# A minibinder for a Ysc84 actin-binding domain-containing protein

The target is the Ysc84 actin-binding domain-containing protein of Caulobacter sp. Root655.

Target sequence: MEGKLPDEKIDRAVKTMESWATSWPCDGEIGAVFFTATVNLHATVNGVPLKFFGNAGGIFGLGGDKIGGVLFSDNILALFFNTKTFEYHGFPHYTGVVFFDDDFNVLGHFEGDGIGLAGGLGGGLGGWNWDG

Starting binder: SDELKKKMRELLRKILRDRFDAVKLILENPNVSDDEVIEELMEIKDELESNIIEYLKLRRELRRMQ

All structures and binding effects described here are computed predictions rather than measurements.

1. Adding L12F/R17Y/L41K to the starting binder, the first baseline, is predicted to make binding far weaker. Phe12 keeps leucine's partners, but Tyr17 trades a salt bridge with target Asp7 and contact with Ile10 for contact with Lys4. Lys41 loses target Gly58 and brings a charge beside nonpolar Ile59. Either of these last two replacements could be costly, and the baseline stands.

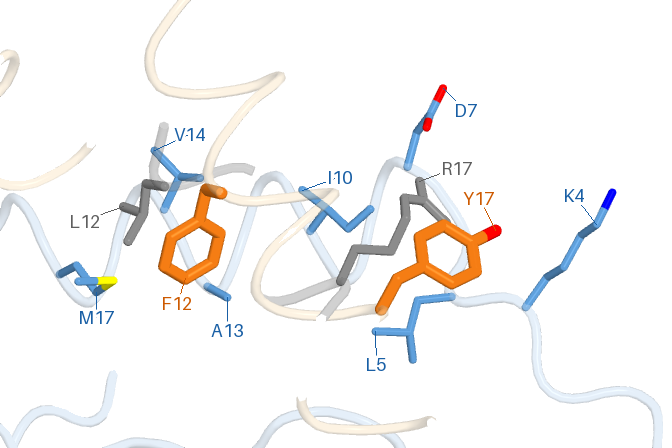
L12F and R17Y near target Asp7, Ile10, Val14 and Met17, with old side chains gray, new ones orange and target residues blue. Throughout, dashed lines are the polar contacts of just the one model drawn; the description keeps to bonds found in a majority of the models.

2. The thing to know about V23A/I53M is that it weakens the modelled interaction. Met53 still meets target Phe91, whereas Ala23 keeps target Glu87 but no longer reaches Phe104. Lost nonpolar contact at position 23 is the likelier cause, and neither replacement is kept.

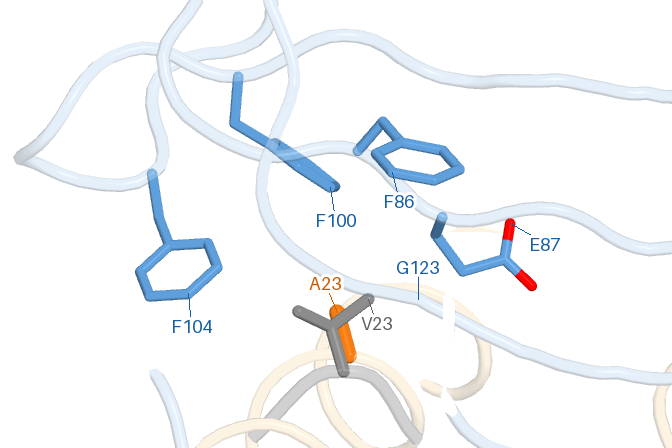
V23A beside target Glu87, Phe100 and Phe104.

3. The predicted outcome of R9H/V23L is better engagement of the target. His9 turns a salt bridge with target Glu18 into a hydrogen bond. Leu23 retains valine's partners and adds target Thr85, Phe86, Phe100 and Gly123, suggesting that the longer side chain fills a partly aromatic pocket. This design becomes the baseline.

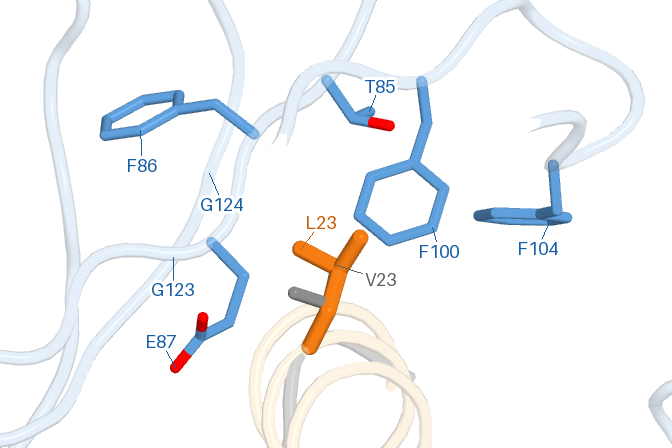
V23L among target Thr85, Phe86, Phe100 and Phe104.

4. Computed binding improves after I26V/D34S/I52L. The smaller Val26 stays against target Gly57 and Gly123 while releasing Gly122. Position 34 has no lasting contact before or after, and Leu52 keeps target Phe91 and Tyr94. A subtle gain in fit is possible, but the contacts single out no cause. All three replacements carry forward.

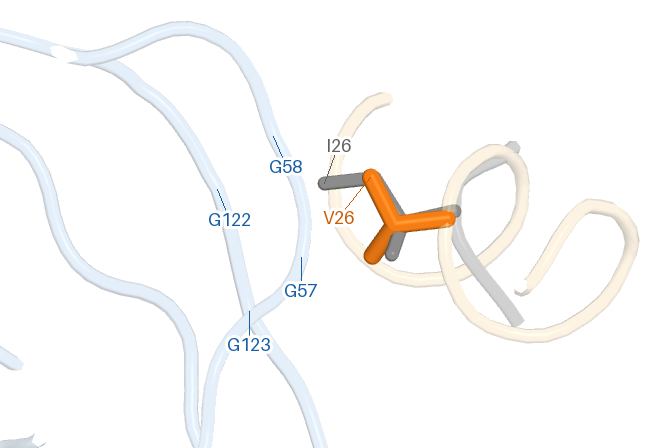
I26V beside target Gly57, Gly122 and Gly123.

5. Adding L16V/R19I/S33A/M42P is expected to tighten binding. Ile19 gives up arginine's salt bridge to target Glu87 and hydrogen bond to the Gly96 backbone, lying instead against Glu87, His89, Val98 and Phe100. This partly nonpolar patch may prefer a branched hydrocarbon. Val16 exchanges target Ala13 and Met17 for Ile10, Ala33 gains target Phe35, and Pro42 retains target Ile59. The four share the credit and enter the baseline.

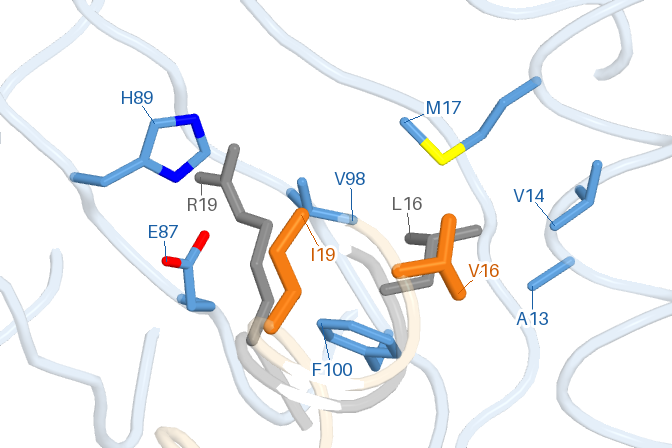
R19I and L16V with target Val14, Glu87, His89, Val98 and Phe100.

6. The main point about V26K/V37A/K45P/L52R is that it greatly weakens the predicted interaction. No reliable bound arrangement emerges, so only the old contacts offer clues. Charges arrive where Val26 met target glycines and Leu52 met target Phe91 and Tyr94, while Pro45 may distort the binder's second helix. The set is discarded.

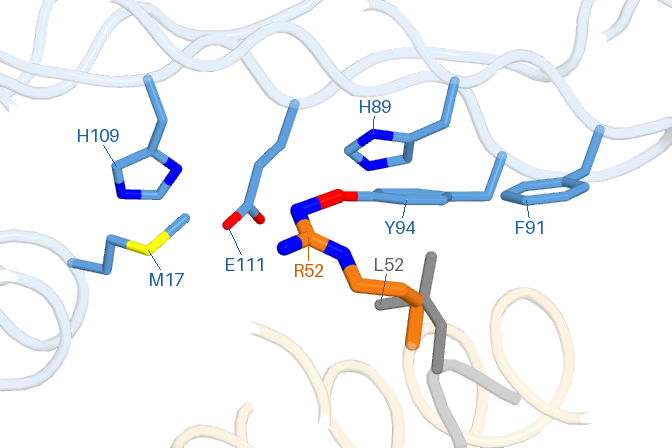
L52R with target His89, Phe91 and Tyr94.

7. The computed outcome of I19V/F20L/E28M is essentially unchanged engagement. Val19 loses only target His89. Leu20 leaves target Leu5, Ile10 and Ala13 but keeps Phe100 and gains Phe104, and position 28 contributes little either way. Smaller nonpolar residues seem tolerable at 19 and 20, and the baseline stays.

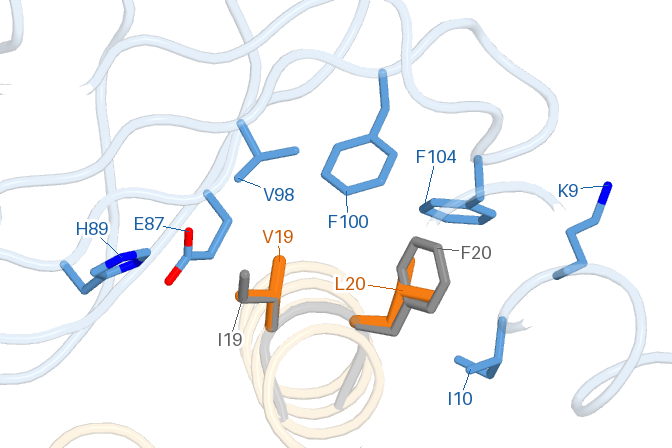
F20L and I19V near target Val98, Phe100 and Phe104.

8. Predicted binding deteriorates after F20Y/L23V/K45A/L48S. Tyr20 gains a hydrogen bond to the backbone of target Phe104, but the other side chains shrink. Val23 loses target Thr85 and Gly123, Ala45 loses target Phe91 and Gly120, and Ser48 leaves target His89 and only grazes Phe91. Thinner packing plausibly outweighs the new bond, and nothing is adopted.

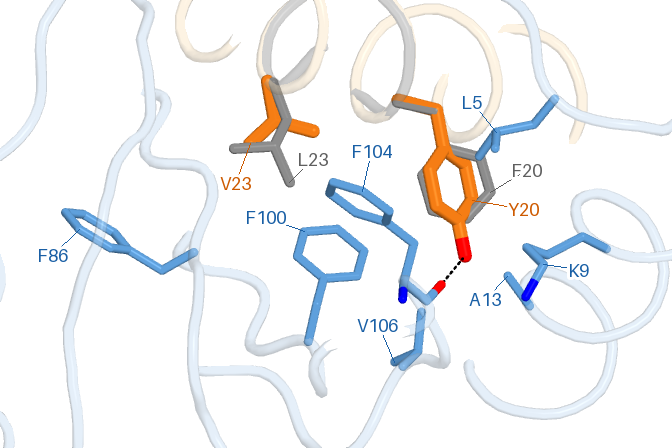
F20Y and L23V near target Leu5, Phe100 and Phe104.

9. Adding K24F/L52V should leave modelled binding about the same. Lys24 touches target Met1 and hydrogen-bonds to the Gly3 backbone, whereas Phe24 rests against target Leu5 and Phe104. Val52 keeps target Tyr94 but loses Phe91. These effects may be small or may cancel, and the baseline is retained.

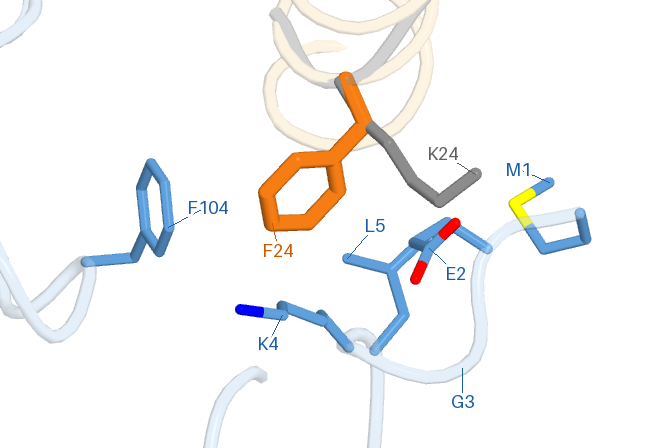
K24F near target Met1, Gly3, Leu5 and Phe104.

10. What matters about F20Y/A33S/P42Q/M65L is that it leaves the predicted interaction much as it is. Tyr20 again bonds to the backbone of target Phe104, Ser33 lets go of target Phe35, Gln42 keeps target Ile59, and position 65 remains outside the interface. Tyrosine thus seems acceptable at 20, which points to the shortened side chains in step 8. The baseline holds.

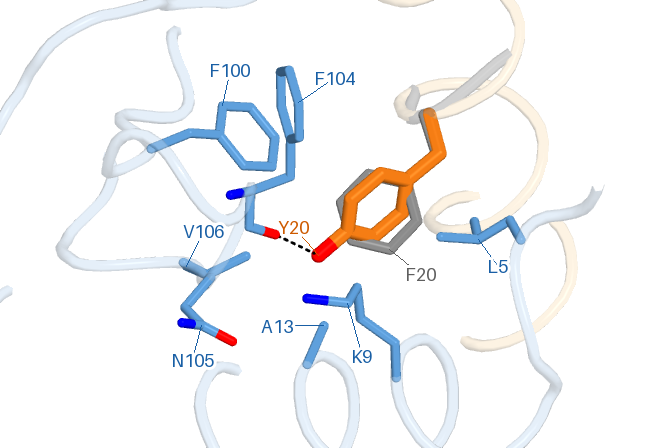
F20Y among target Leu5, Lys9, Ala13 and Phe104.

11. The expected outcome of L48R/R59V is a large loss of engagement. Arg48 forms a salt bridge with target Glu87 but abandons Phe91, and Val59 forfeits the salt bridge to target Glu111. The new ion pair apparently cannot repay those losses and the cost of placing a charge among rings. Neither replacement is tested alone, and both are dropped.

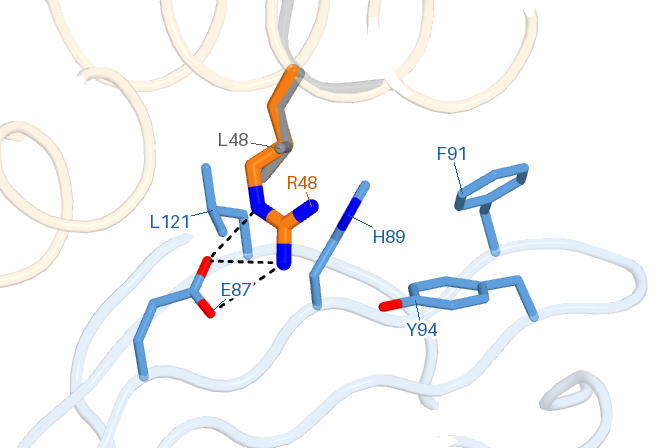
L48R beside target Glu87, His89 and Phe91.

12. Computed binding remains comparable after F20M/A22G/K24F/I38V. Met20 keeps target Leu5 and Phe100 but loses Ile10 and Ala13, while Phe24 again finds target Leu5 and Phe104, perhaps compensating. Gly22 loses target Leu121, and Val38 preserves the contact with target Phe35. None carries forward.

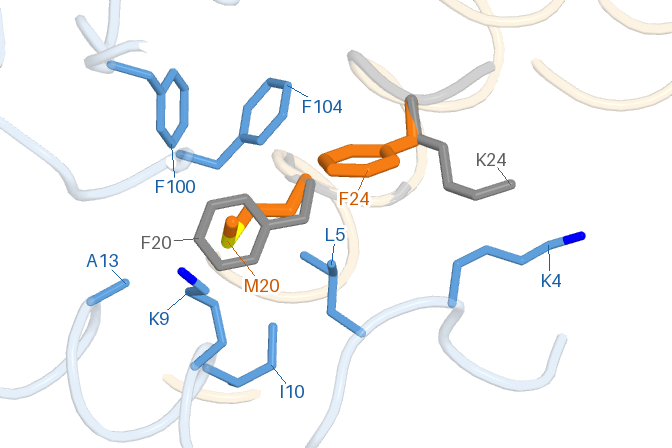
F20M and K24F with target Leu5, Phe100 and Phe104.

13. Adding V16R/E49D/L52A is predicted to make binding much weaker. Arg16 loses target Ile10 and sets a charged side chain against Val14. Ala52 falls short of target Tyr94, and although Asp49 still touches target Phe91, binder Lys45 and Leu48 lose that ring. Nonpolar contact seems to suffer on both binder helices, and the baseline is unchanged.

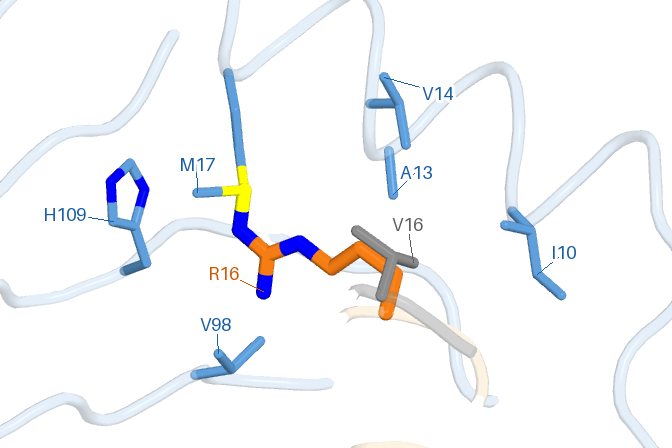
V16R near target Ile10, Val14 and Met17.

14. The thing to note about R17H/K24T is that it has little effect on the modelled interaction. His17 keeps target Ile10 without the salt bridge to Asp7, and Thr24 loses lysine's contacts with target Met1 and Gly3. These polar links appear dispensable, so the missing bridge alone is unlikely to explain step 1. The baseline remains.

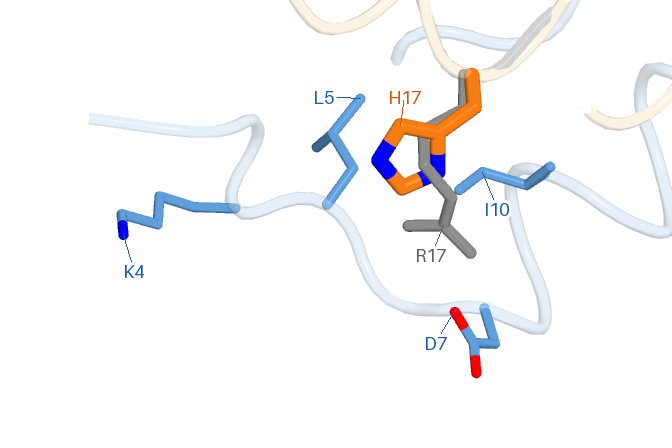
R17H beside target Asp7 and Ile10.

15. The predicted outcome of I19V/F20Y/L48S is a loss of engagement. Val19 gives up target His89, Tyr20 now bonds to the backbone of target Gly3, and Ser48 loses both target His89 and Phe91. Since I19V and F20Y are tolerated in steps 7 and 10, suspicion falls on L48S, also present in step 8. The set is not kept.

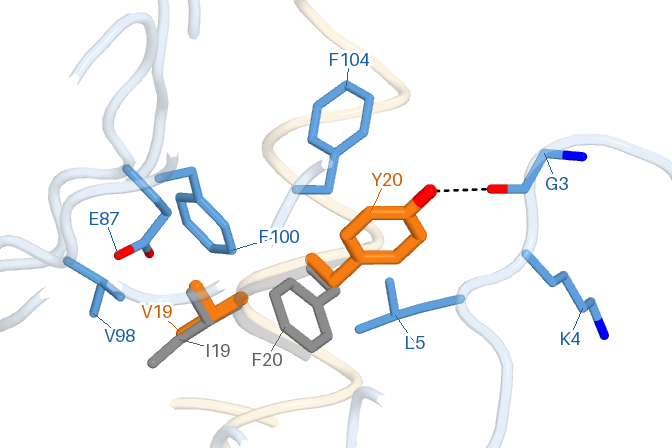
F20Y and I19V with target Gly3, Leu5, Val98 and Phe104.

16. Computed binding deteriorates sharply after L23Y/E28V/K45W. Tyr23 hydrogen-bonds to target Thr85 but loses Phe100 and Gly123, while binder Leu27 loses target Thr85 and Gly124. Trp45 keeps lysine's partners, and Val28 makes no lasting contact. Tyrosine may be too bulky or polar for the pocket, though a cost from tryptophan cannot be excluded. These replacements are dropped.

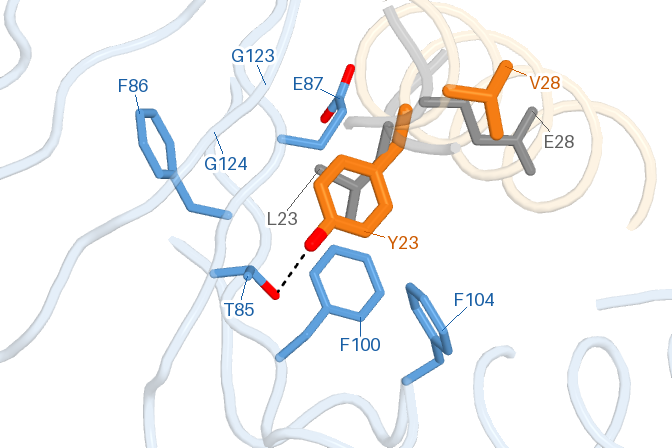
L23Y and E28V with target Thr85, Phe100, Phe104 and Gly123.

The best design is the baseline from step 5. It carries R9H/L16V/R19I/V23L/I26V/S33A/D34S/M42P/I52L and is predicted to bind far better than the start.

Final binder: SDELKKKMHELLRKIVRDIFDALKLVLENPNVASDEVIEELPEIKDELESNLIEYLKLRRELRRMQ

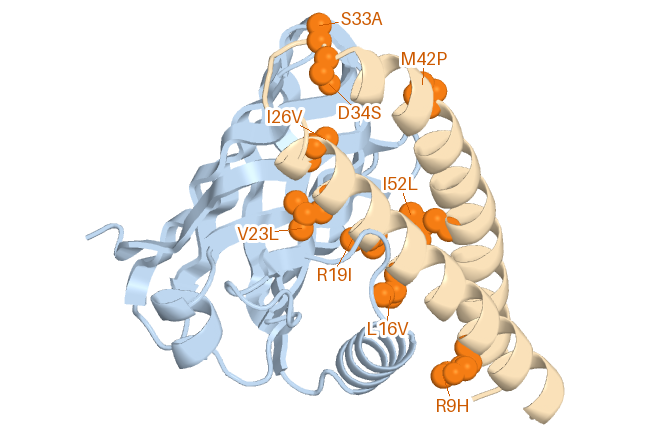
The final complex, with the target pale blue, the binder pale orange and side chains that differ from the start as orange spheres.

The predictions favor a largely nonpolar face across both binder helices, although each preference is inferred from grouped replacements. On the first helix, they favor leucine at 23 against target Phe100 and Phe104, a branched hydrocarbon at 19 beside target Val98, and compact nonpolar residues at 16 and 26, facing target Val14 and a glycine-rich surface respectively. Position 20 accepts several sizeable hydrophobic side chains, and 24 is permissive.

On the second helix, they favor leucines at 48 and 52 against target His89, Phe91 and Tyr94, and a nonpolar residue at 41 beside target Ile59. The salt bridge from binder Arg59 to target Glu111 may also be worth keeping. They argue against positive charges at 16, 26, 41, 48 and 52, proline at 45, serine at 48, alanine at 52, and either a smaller residue or tyrosine at 23. A new hydrogen bond or salt bridge appears a poor exchange for close nonpolar fit.